# Point mutations in a nanobody designed against a D-alanyl carrier protein

## The starting design

The starting design was a nanobody (VHH) modelled against the D-alanyl carrier protein of Clostridium beijerinckii. All structures and binding outcomes described here are computer predictions, not measurements.

Target sequence: MESKIINILENICKTDEISADLDMELFDYGYLDSLDVVELLTRVEEELKVKINISEIIREEISTPNKIIEFVKTHI

Starting nanobody: EVQLVESGGGLVQPGGSLRLSCAASGFTIRGRIMAWFRQAPGKEREFVAESPNTGFVLYGASVVGRFTMSRDDSKNTVYLQMNSLRAEDTAVYYCAATAGRIGGRIFPYWGQGTLVTVSS

The predicted pose of the binder on its target:
Amino acid sequence: MESKIINILENICKTDEISADLDMELFDYGYLDSLDVVELLTRVEEELKVKINISEIIREEISTPNKIIEFVKTHI
Amino acid sequence: EVQLVESGGGLVQPGGSLRLSCAASGFTIRGRIMAWFRQAPGKEREFVAESPNTGFVLYGASVVGRFTMSRDDSKNTVYLQMNSLRAEDTAVYYCAATAGRIGGRIFPYWGQGTLVTVSS
Repeated sequence: MESKIINILENICKTDEISADLDMELFDYGYLDSLDVVELLTRVEEELKVKINISEIIREEISTPNKIIEFVKTHI
Repeated sequence: EVQLVESGGGLVQPGGSLRLSCAASGFTIRGRIMAWFRQAPGKEREFVAESPNTGFVLYGASVVGRFTMSRDDSKNTVYLQMNSLRAEDTAVYYCAATAGRIGGRIFPYWGQGTLVTVSS
């Protein structure tokens, strides 16, 4: 699961640096924006079979790769 | 040519409400990420909310549940409804826009800001 999420993020953010720093601030560094969040949830549903309601998202809950991993785990 | 103009700021008591507007000219907001930021005196700029379309808003933790961002792409305007205001919400509020849908991870366009003061 974690490796699939890292792969999804690398594709969305167009970088191979995600695995090197799982605590990087994705929004502040410019790797992620709110449109990317929509794509992220679509890819998570498609690849991991985890359905997350987009209305549940607060920026601070998904601001790093580790937080995204934990957020998805709570929706399994 | 590109211009964002905020309005609706003012003095309000704690627990009160204000509605901010941001009118865009020189470009269409449709297809762009629109955002609200704020900056209190002597503090770093703080993210408030952003919206890539009319169906989704991403909020910061400090305002979630109290503020509602909306947009009307046909009127080229975004709004921020601020409820249950607190003294710590005192700041200059800025409207911001991305350059376009594809270049959307930074905000090159900013308004001049509108001051919101929450004080008894």

Residues are numbered sequentially along each chain, not by an antibody scheme, and belong to the nanobody unless labelled as the target's.

CDR2 made most of the contacts. Glu50 hydrogen-bonded to target Ser34 and formed a salt bridge with target Arg59, while Pro52 rested on target Ser34 and Leu35. Phe56 lay against target Ser34, Val37, Val38 and Ile54, and Leu58 against target Phe27, Ser34, Ile57 and Arg59. Tyr59 paired its backbone with that of target Arg59.

Framework residues Phe47, Ala61 and Val64 met the target between Ile58 and Glu60. Ile33 in CDR1 touched target Asp33, and Arg105 in CDR3 formed a salt bridge with target Asp36. Each mutant was built on, and compared with, the best design so far, called the baseline.

## Arg30→Ser/Arg101→Lys/Pro108→Arg

This triple mutant ranked level with the baseline and was not retained. Positions 30 (CDR1) and 108 (CDR3) had no stable target contact before or after. Arg101 in CDR3 only grazed target Leu35, so losing that contact with lysine apparently cost little.

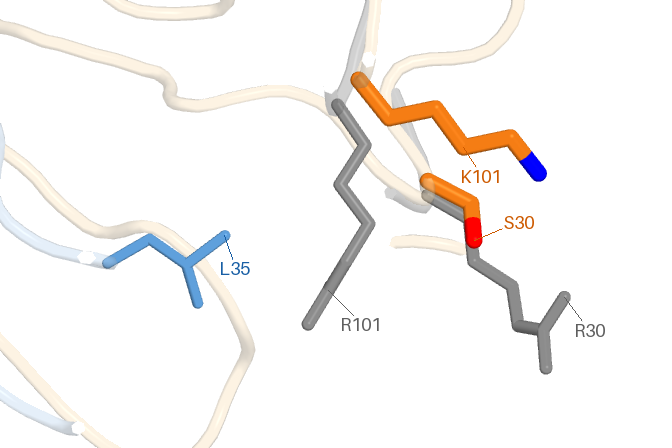
Arg101→Lys and Arg30→Ser with target Leu35; in close-ups, old side chains are gray, new ones orange and target residues blue. Throughout, dashed lines are the polar contacts of just the one model drawn; the description keeps to bonds found in a majority of the models.

## Leu58→Asp/Tyr59→Phe/Gly104→Phe

Predicted affinity decreased sharply, and the mutant could not be placed reliably on the target. Aspartate put a charge where leucine had met target Phe27 and Ile57, a plausible cause. Tyr59 had bonded through its backbone, which phenylalanine shares, and Gly104 in CDR3 had only brushed target Asp33. The three effects could not be separated in this mutant.

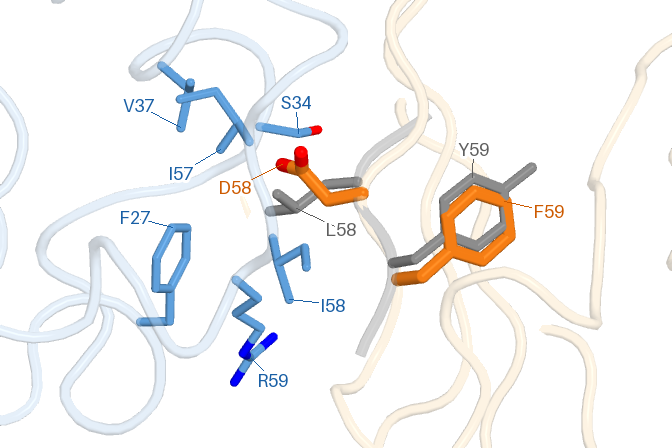
Leu58→Asp and Tyr59→Phe, overlaid on the baseline pose, with target Phe27, Ile57 and Arg59.

## Ile33→Lys/Ser51→Met/Arg105→Lys

The mutant ranked worse, and its binding position was uncertain. Besides its salt bridge, Arg105 had hydrogen-bonded to the backbone of target Ile12 and Tyr31, a network that lysine's single amino group may not reproduce. Ile33's packing against target Asp33 and the marginal contact of Ser51 (CDR2) with target Ser34 were also at stake, so no one mutation could be blamed.

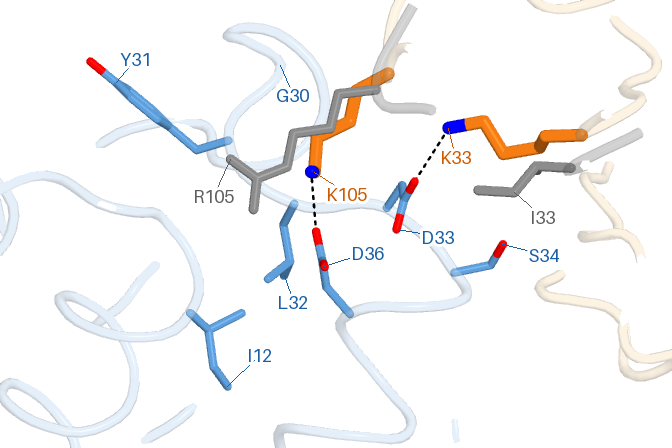
Arg105→Lys and Ile33→Lys with target Ile12, Tyr31, Asp33 and Asp36.

## Leu58→Lys

With this one mutation, the nanobody was expected to be a much weaker binder, and no dependable pose emerged. Lysine probably forced a charge into the nonpolar site beside target Phe27 and Ile57, close to the likewise positive target Arg59. Together with the aspartate mutant, this suggested that the site disfavors charge of either sign.

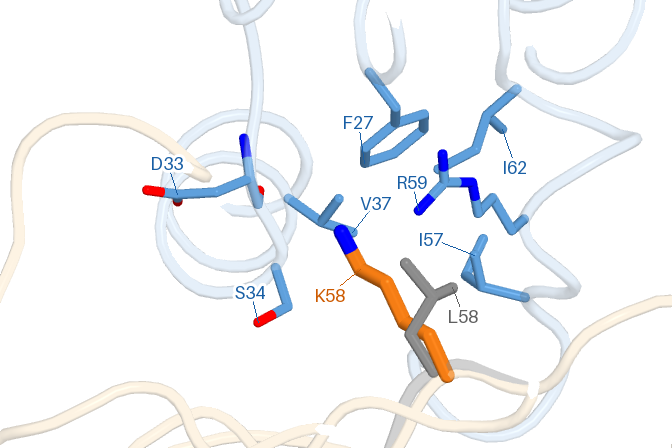
Leu58→Lys, overlaid on the baseline pose, with target Phe27, Ser34, Ile57 and Arg59.

## Gly104→Phe

On its own, Gly104→Phe left predicted affinity essentially unchanged. The faint contact with target Asp33 disappeared, and the ring found no lasting partner. This tolerance pointed to the CDR2 mutations as the source of the loss in Leu58→Asp/Tyr59→Phe/Gly104→Phe.

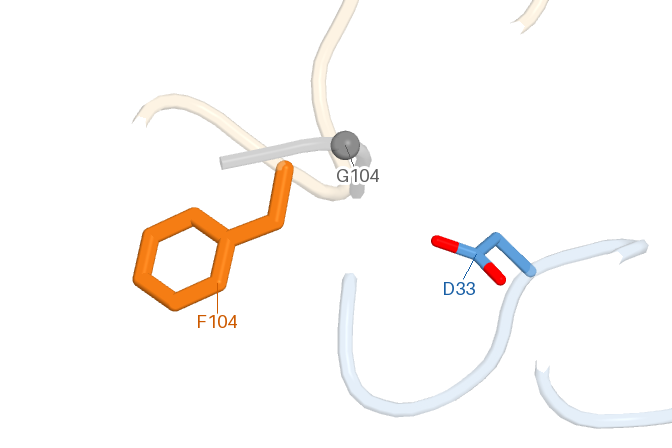
Gly104→Phe with target Asp33.

## Arg101→Thr

The ranking hardly moved, and the starting design remained the baseline. Like lysine before it, threonine gave up arginine's glancing contact with target Leu35. Neither length nor charge seemed to matter at this position in the starting pose.

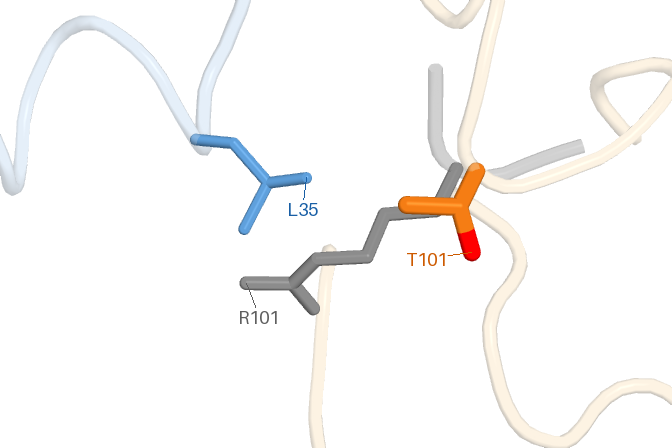
Arg101→Thr with target Leu35.

## Thr54→Val

Predicted affinity increased, and this mutant became the baseline. Neither threonine nor the similarly shaped valine held a contact with the target. Nearby Phe56, however, left target Ser34 and gained packing against target Ser55, Glu56 and Ile57. Replacing a hydroxyl with a methyl group may therefore have acted indirectly, by changing how CDR2 sat.

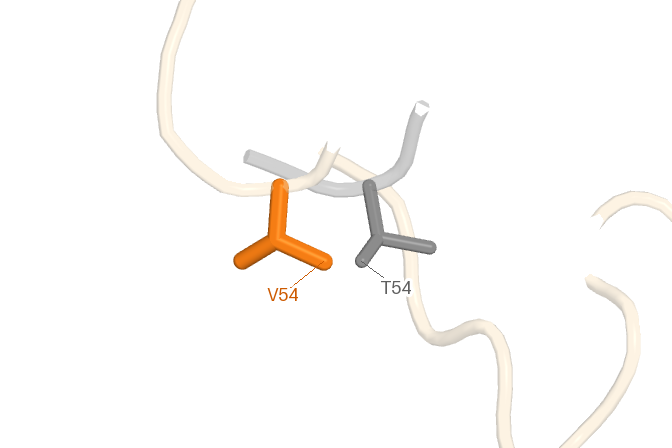
Thr54→Val, with no target residue near enough to be drawn.

## Gly103→Lys

This CDR3 mutant ranked about the same as the baseline and was not kept. Glycine had skimmed target Asp33, whereas lysine formed a salt bridge with target Asp36. Surface ion pairs often gain little, because both partners must shed water and lose mobility, which may explain the neutral result.

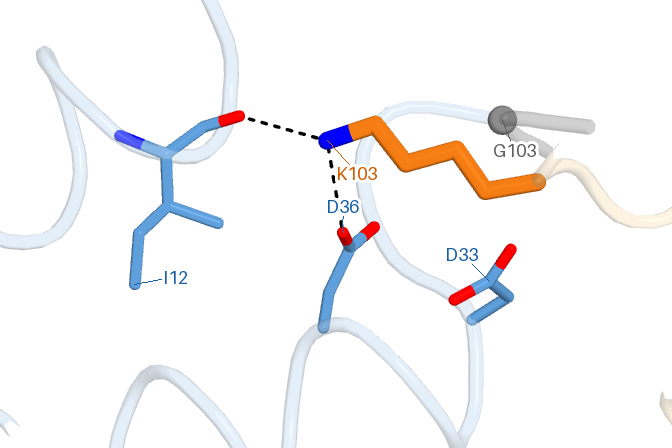
Gly103→Lys with target Ile12, Asp33 and Asp36.

## Ser51→Phe/Arg105→Gln

A far weaker binder was predicted, with no well-defined pose. In the current baseline, Arg105 only lightly touched target Leu32 and Asp33, and Ser51 target Ser34, so lost contacts did not readily explain the drop. A bulky ring between Glu50 and Pro52 may have distorted CDR2, or the positive charge may have mattered near the acidic target surface.

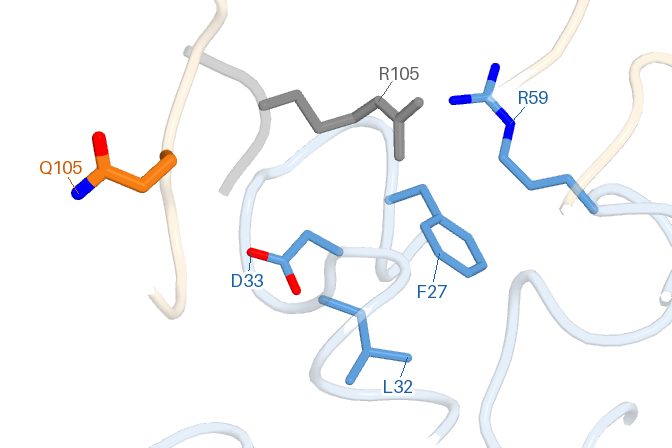
Arg105→Gln, overlaid on the baseline pose, with target Leu32 and Asp33.

## Thr98→Leu/Ala99→Val/Gly103→Lys

The mutant ranked better, and all three CDR3 mutations were carried forward. Positions 98 and 99 had lacked stable target contacts; Leu98 now just reached target Asp33, while Val99 still made none. Lys103 again paired with target Asp36. Elsewhere, Arg101 gained a salt bridge with target Asp33, and Gly104 a backbone hydrogen bond with target Gly30.

Because Gly103→Lys alone had been neutral, the gain probably required one or both of the larger nonpolar residues, which may have reshaped the loop.

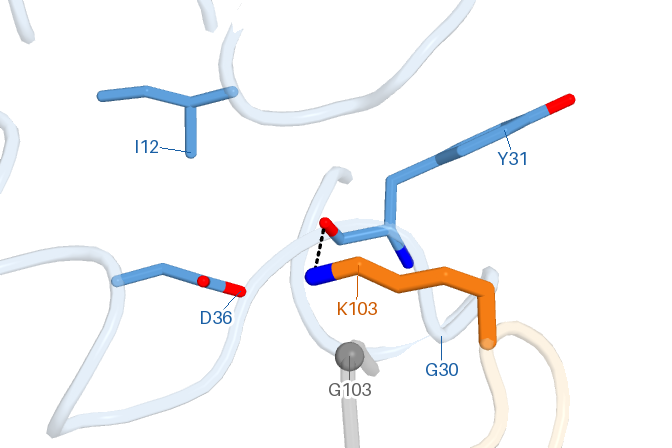
Gly103→Lys, with the earlier binder overlaid on the mutant's pose, near target Gly30, Tyr31 and Asp36.

## Val57→Asn/Leu58→Tyr

Predicted affinity fell steeply, and the model found no convincing placement. Val57 in CDR2 had formed backbone hydrogen bonds with target Ser55 and Ile57, and asparagine is less suited to such an extended, strand-like conformation. Tyrosine may also have been too large or polar for Leu58's site, which in this baseline included target Val37. Either mutation could have been responsible.

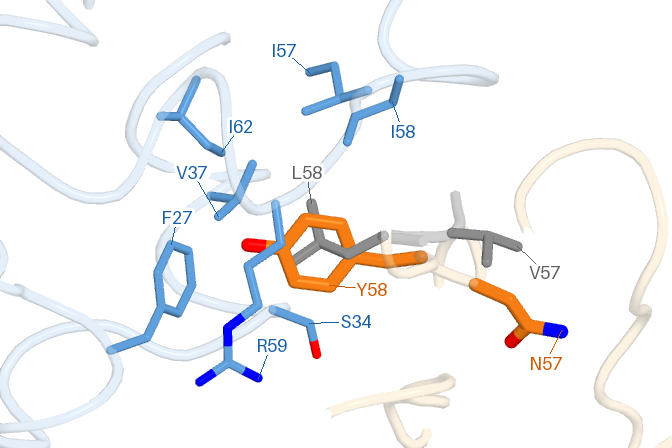
Leu58→Tyr and Val57→Asn with target Phe27, Val37, Ile57 and Arg59.

## Pro52→His/Lys103→Ile

This pair ranked far below the baseline. Histidine kept proline's contact with target Leu35 but not that with target Ser34. Isoleucine traded the salt bridge to target Asp36 for a slight touch on target Tyr29. Ile33 and Arg101 also lost target Leu35, and Phe56 lost target Glu56. Since adding the salt bridge had earlier made no difference, removal of the compact, rigid proline was the likelier cause, though it was not isolated.

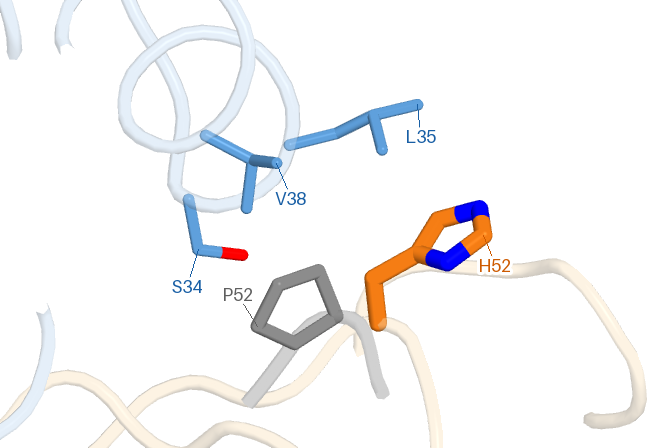
Pro52→His with target Ser34, Leu35 and Val38.

## Pro52→Val/Phe56→Gln/Gly104→Ser

The triple mutant was expected to bind much more weakly and lacked a reliable pose. Polar glutamine replaced the ring that had covered target Val37, Val38 and Ser55 through Ile57, probably sacrificing considerable nonpolar packing. Proline's fit against target Ser34 and Leu35, and Gly104's backbone bond to target Gly30, may also have suffered.

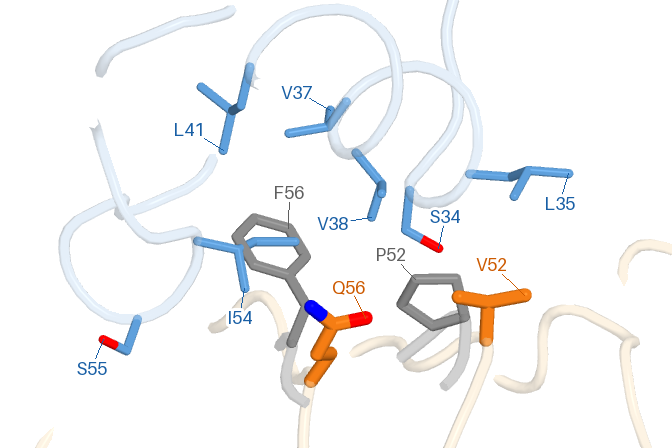
Phe56→Gln and Pro52→Val with target Ser34, Leu35, Val37, Val38 and Ser55.

## Ile33→Leu/Leu98→Ala

Both mutations kept nonpolar side chains, yet predicted affinity decreased greatly. Leu33 still met target Asp33 but lost isoleucine's contact with target Leu35. Ala98 no longer reached target Asp33, and Phe56 lost target Glu56. These changes were modest for so large a drop, so isoleucine's branching or Leu98's bulk may also have supported the loops.

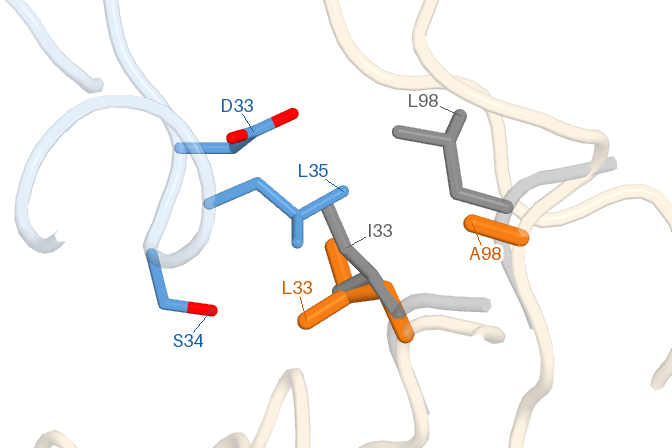
Ile33→Leu and Leu98→Ala with target Asp33, Ser34 and Leu35.

## Pro52→Gln/Gly104→Ser/Ile106→Thr

The ranking was again far worse. Like histidine, Gln52 retained target Leu35 but lost target Ser34, and Ile33 once more lost target Leu35. Ser104 merely grazed target Gly30, where glycine had hydrogen-bonded, and position 106 in CDR3 had no stable contact either way. All three mutants lacking Pro52 had now fared poorly, consistent with proline shaping CDR2, although each carried other mutations.

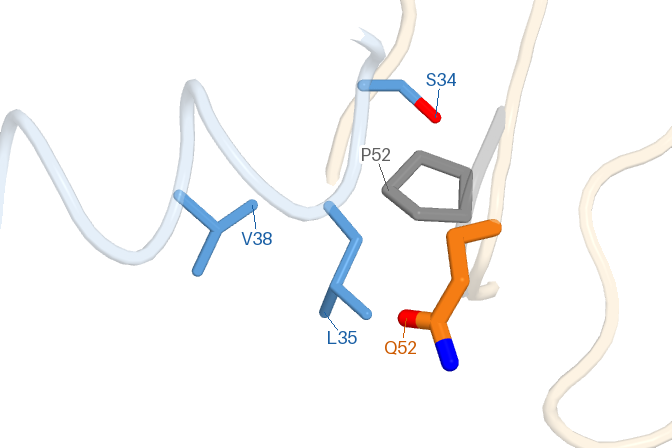
Pro52→Gln with target Ser34, Leu35 and Val38.

## Ile33→Phe/Leu58→Tyr

Introducing these two aromatic residues gave a much weaker predicted binder whose position was unresolved. Ile33 had fitted against target Asp33 and Leu35, and Leu58 between target Phe27, Val37 and Ile57. Larger, rigid rings may have crowded either site. The baseline remained the design carrying Val54, Leu98, Val99 and Lys103.

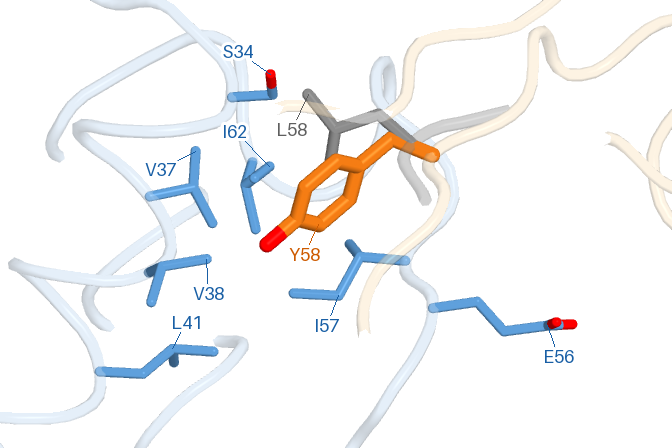
Leu58→Tyr, overlaid on the baseline pose, with target Ser34, Val37 and Ile57.

## Lys103→Arg/Pro108→Tyr

This mutant was expected to be a stronger binder and replaced the baseline. Arg103 lost lysine's salt bridge with target Asp36, position 108 stayed without a stable contact, and Arg101 left target Leu35. The contacts did not explain the gain, and neither mutation was tested alone. A change in CDR3 conformation was one possibility.

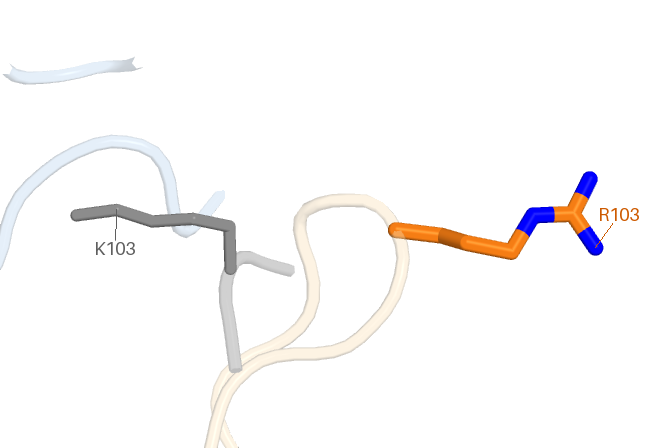
Lys103→Arg, with the earlier binder overlaid on the mutant's pose and no target residue near enough to be drawn.

## The final design

The best design carried Thr54→Val/Thr98→Leu/Ala99→Val/Gly103→Arg/Pro108→Tyr relative to the start. It ranked far better than the starting nanobody, and its interface was predicted with confidence.

Final nanobody: EVQLVESGGGLVQPGGSLRLSCAASGFTIRGRIMAWFRQAPGKEREFVAESPNVGFVLYGASVVGRFTMSRDDSKNTVYLQMNSLRAEDTAVYYCAALVGRIRGRIFYYWGQGTLVTVSS

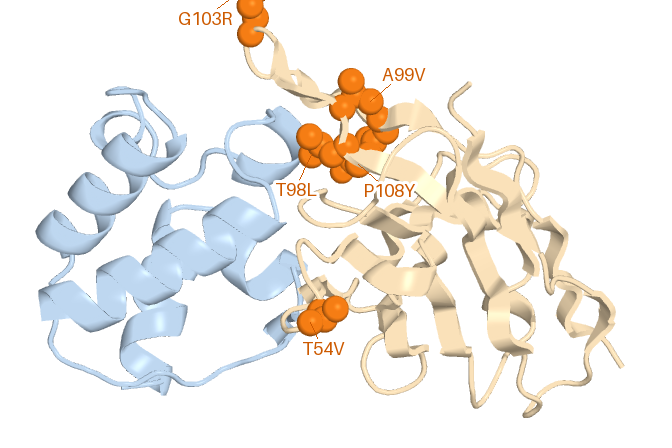
The final complex, with the target in pale blue, the nanobody in pale orange and side chains that differ from the start as orange spheres.

## What the predictions favored for this target

CDR2 carried the interface. The predictions favored a medium-sized aliphatic residue, Leu58, against target Phe27 and Ile57, and a large nonpolar ring, Phe56, over target Val37 and Val38. They also favored compact Pro52 against target Ser34 and Leu35, with branched Ile33 of CDR1 alongside. Only position 58 among these was tested by a single mutation.

Val57 and Tyr59 paired their backbones with the target between Ser55 and Arg59, an arrangement suited to strand-favoring residues. Glu50, which was never varied, hydrogen-bonded to target Ser34, and framework Phe47, Ala61 and Val64 extended the interface. In CDR3, the positive Arg101 ended up bridging target Asp33 and Asp36, while Ile106 rested on target Gly30.

The predicted gains came from mutations with little or no direct target contact in the final design: valine at 54, the combination including larger nonpolar residues at 98 and 99, and arginine at 103 together with tyrosine at 108. An added salt bridge alone brought no benefit. The predictions argued most clearly against charge at 58 and, less directly, against tyrosine there, bulk at 51, a polar residue at 56, and any replacement tried for Pro52 or Ile33.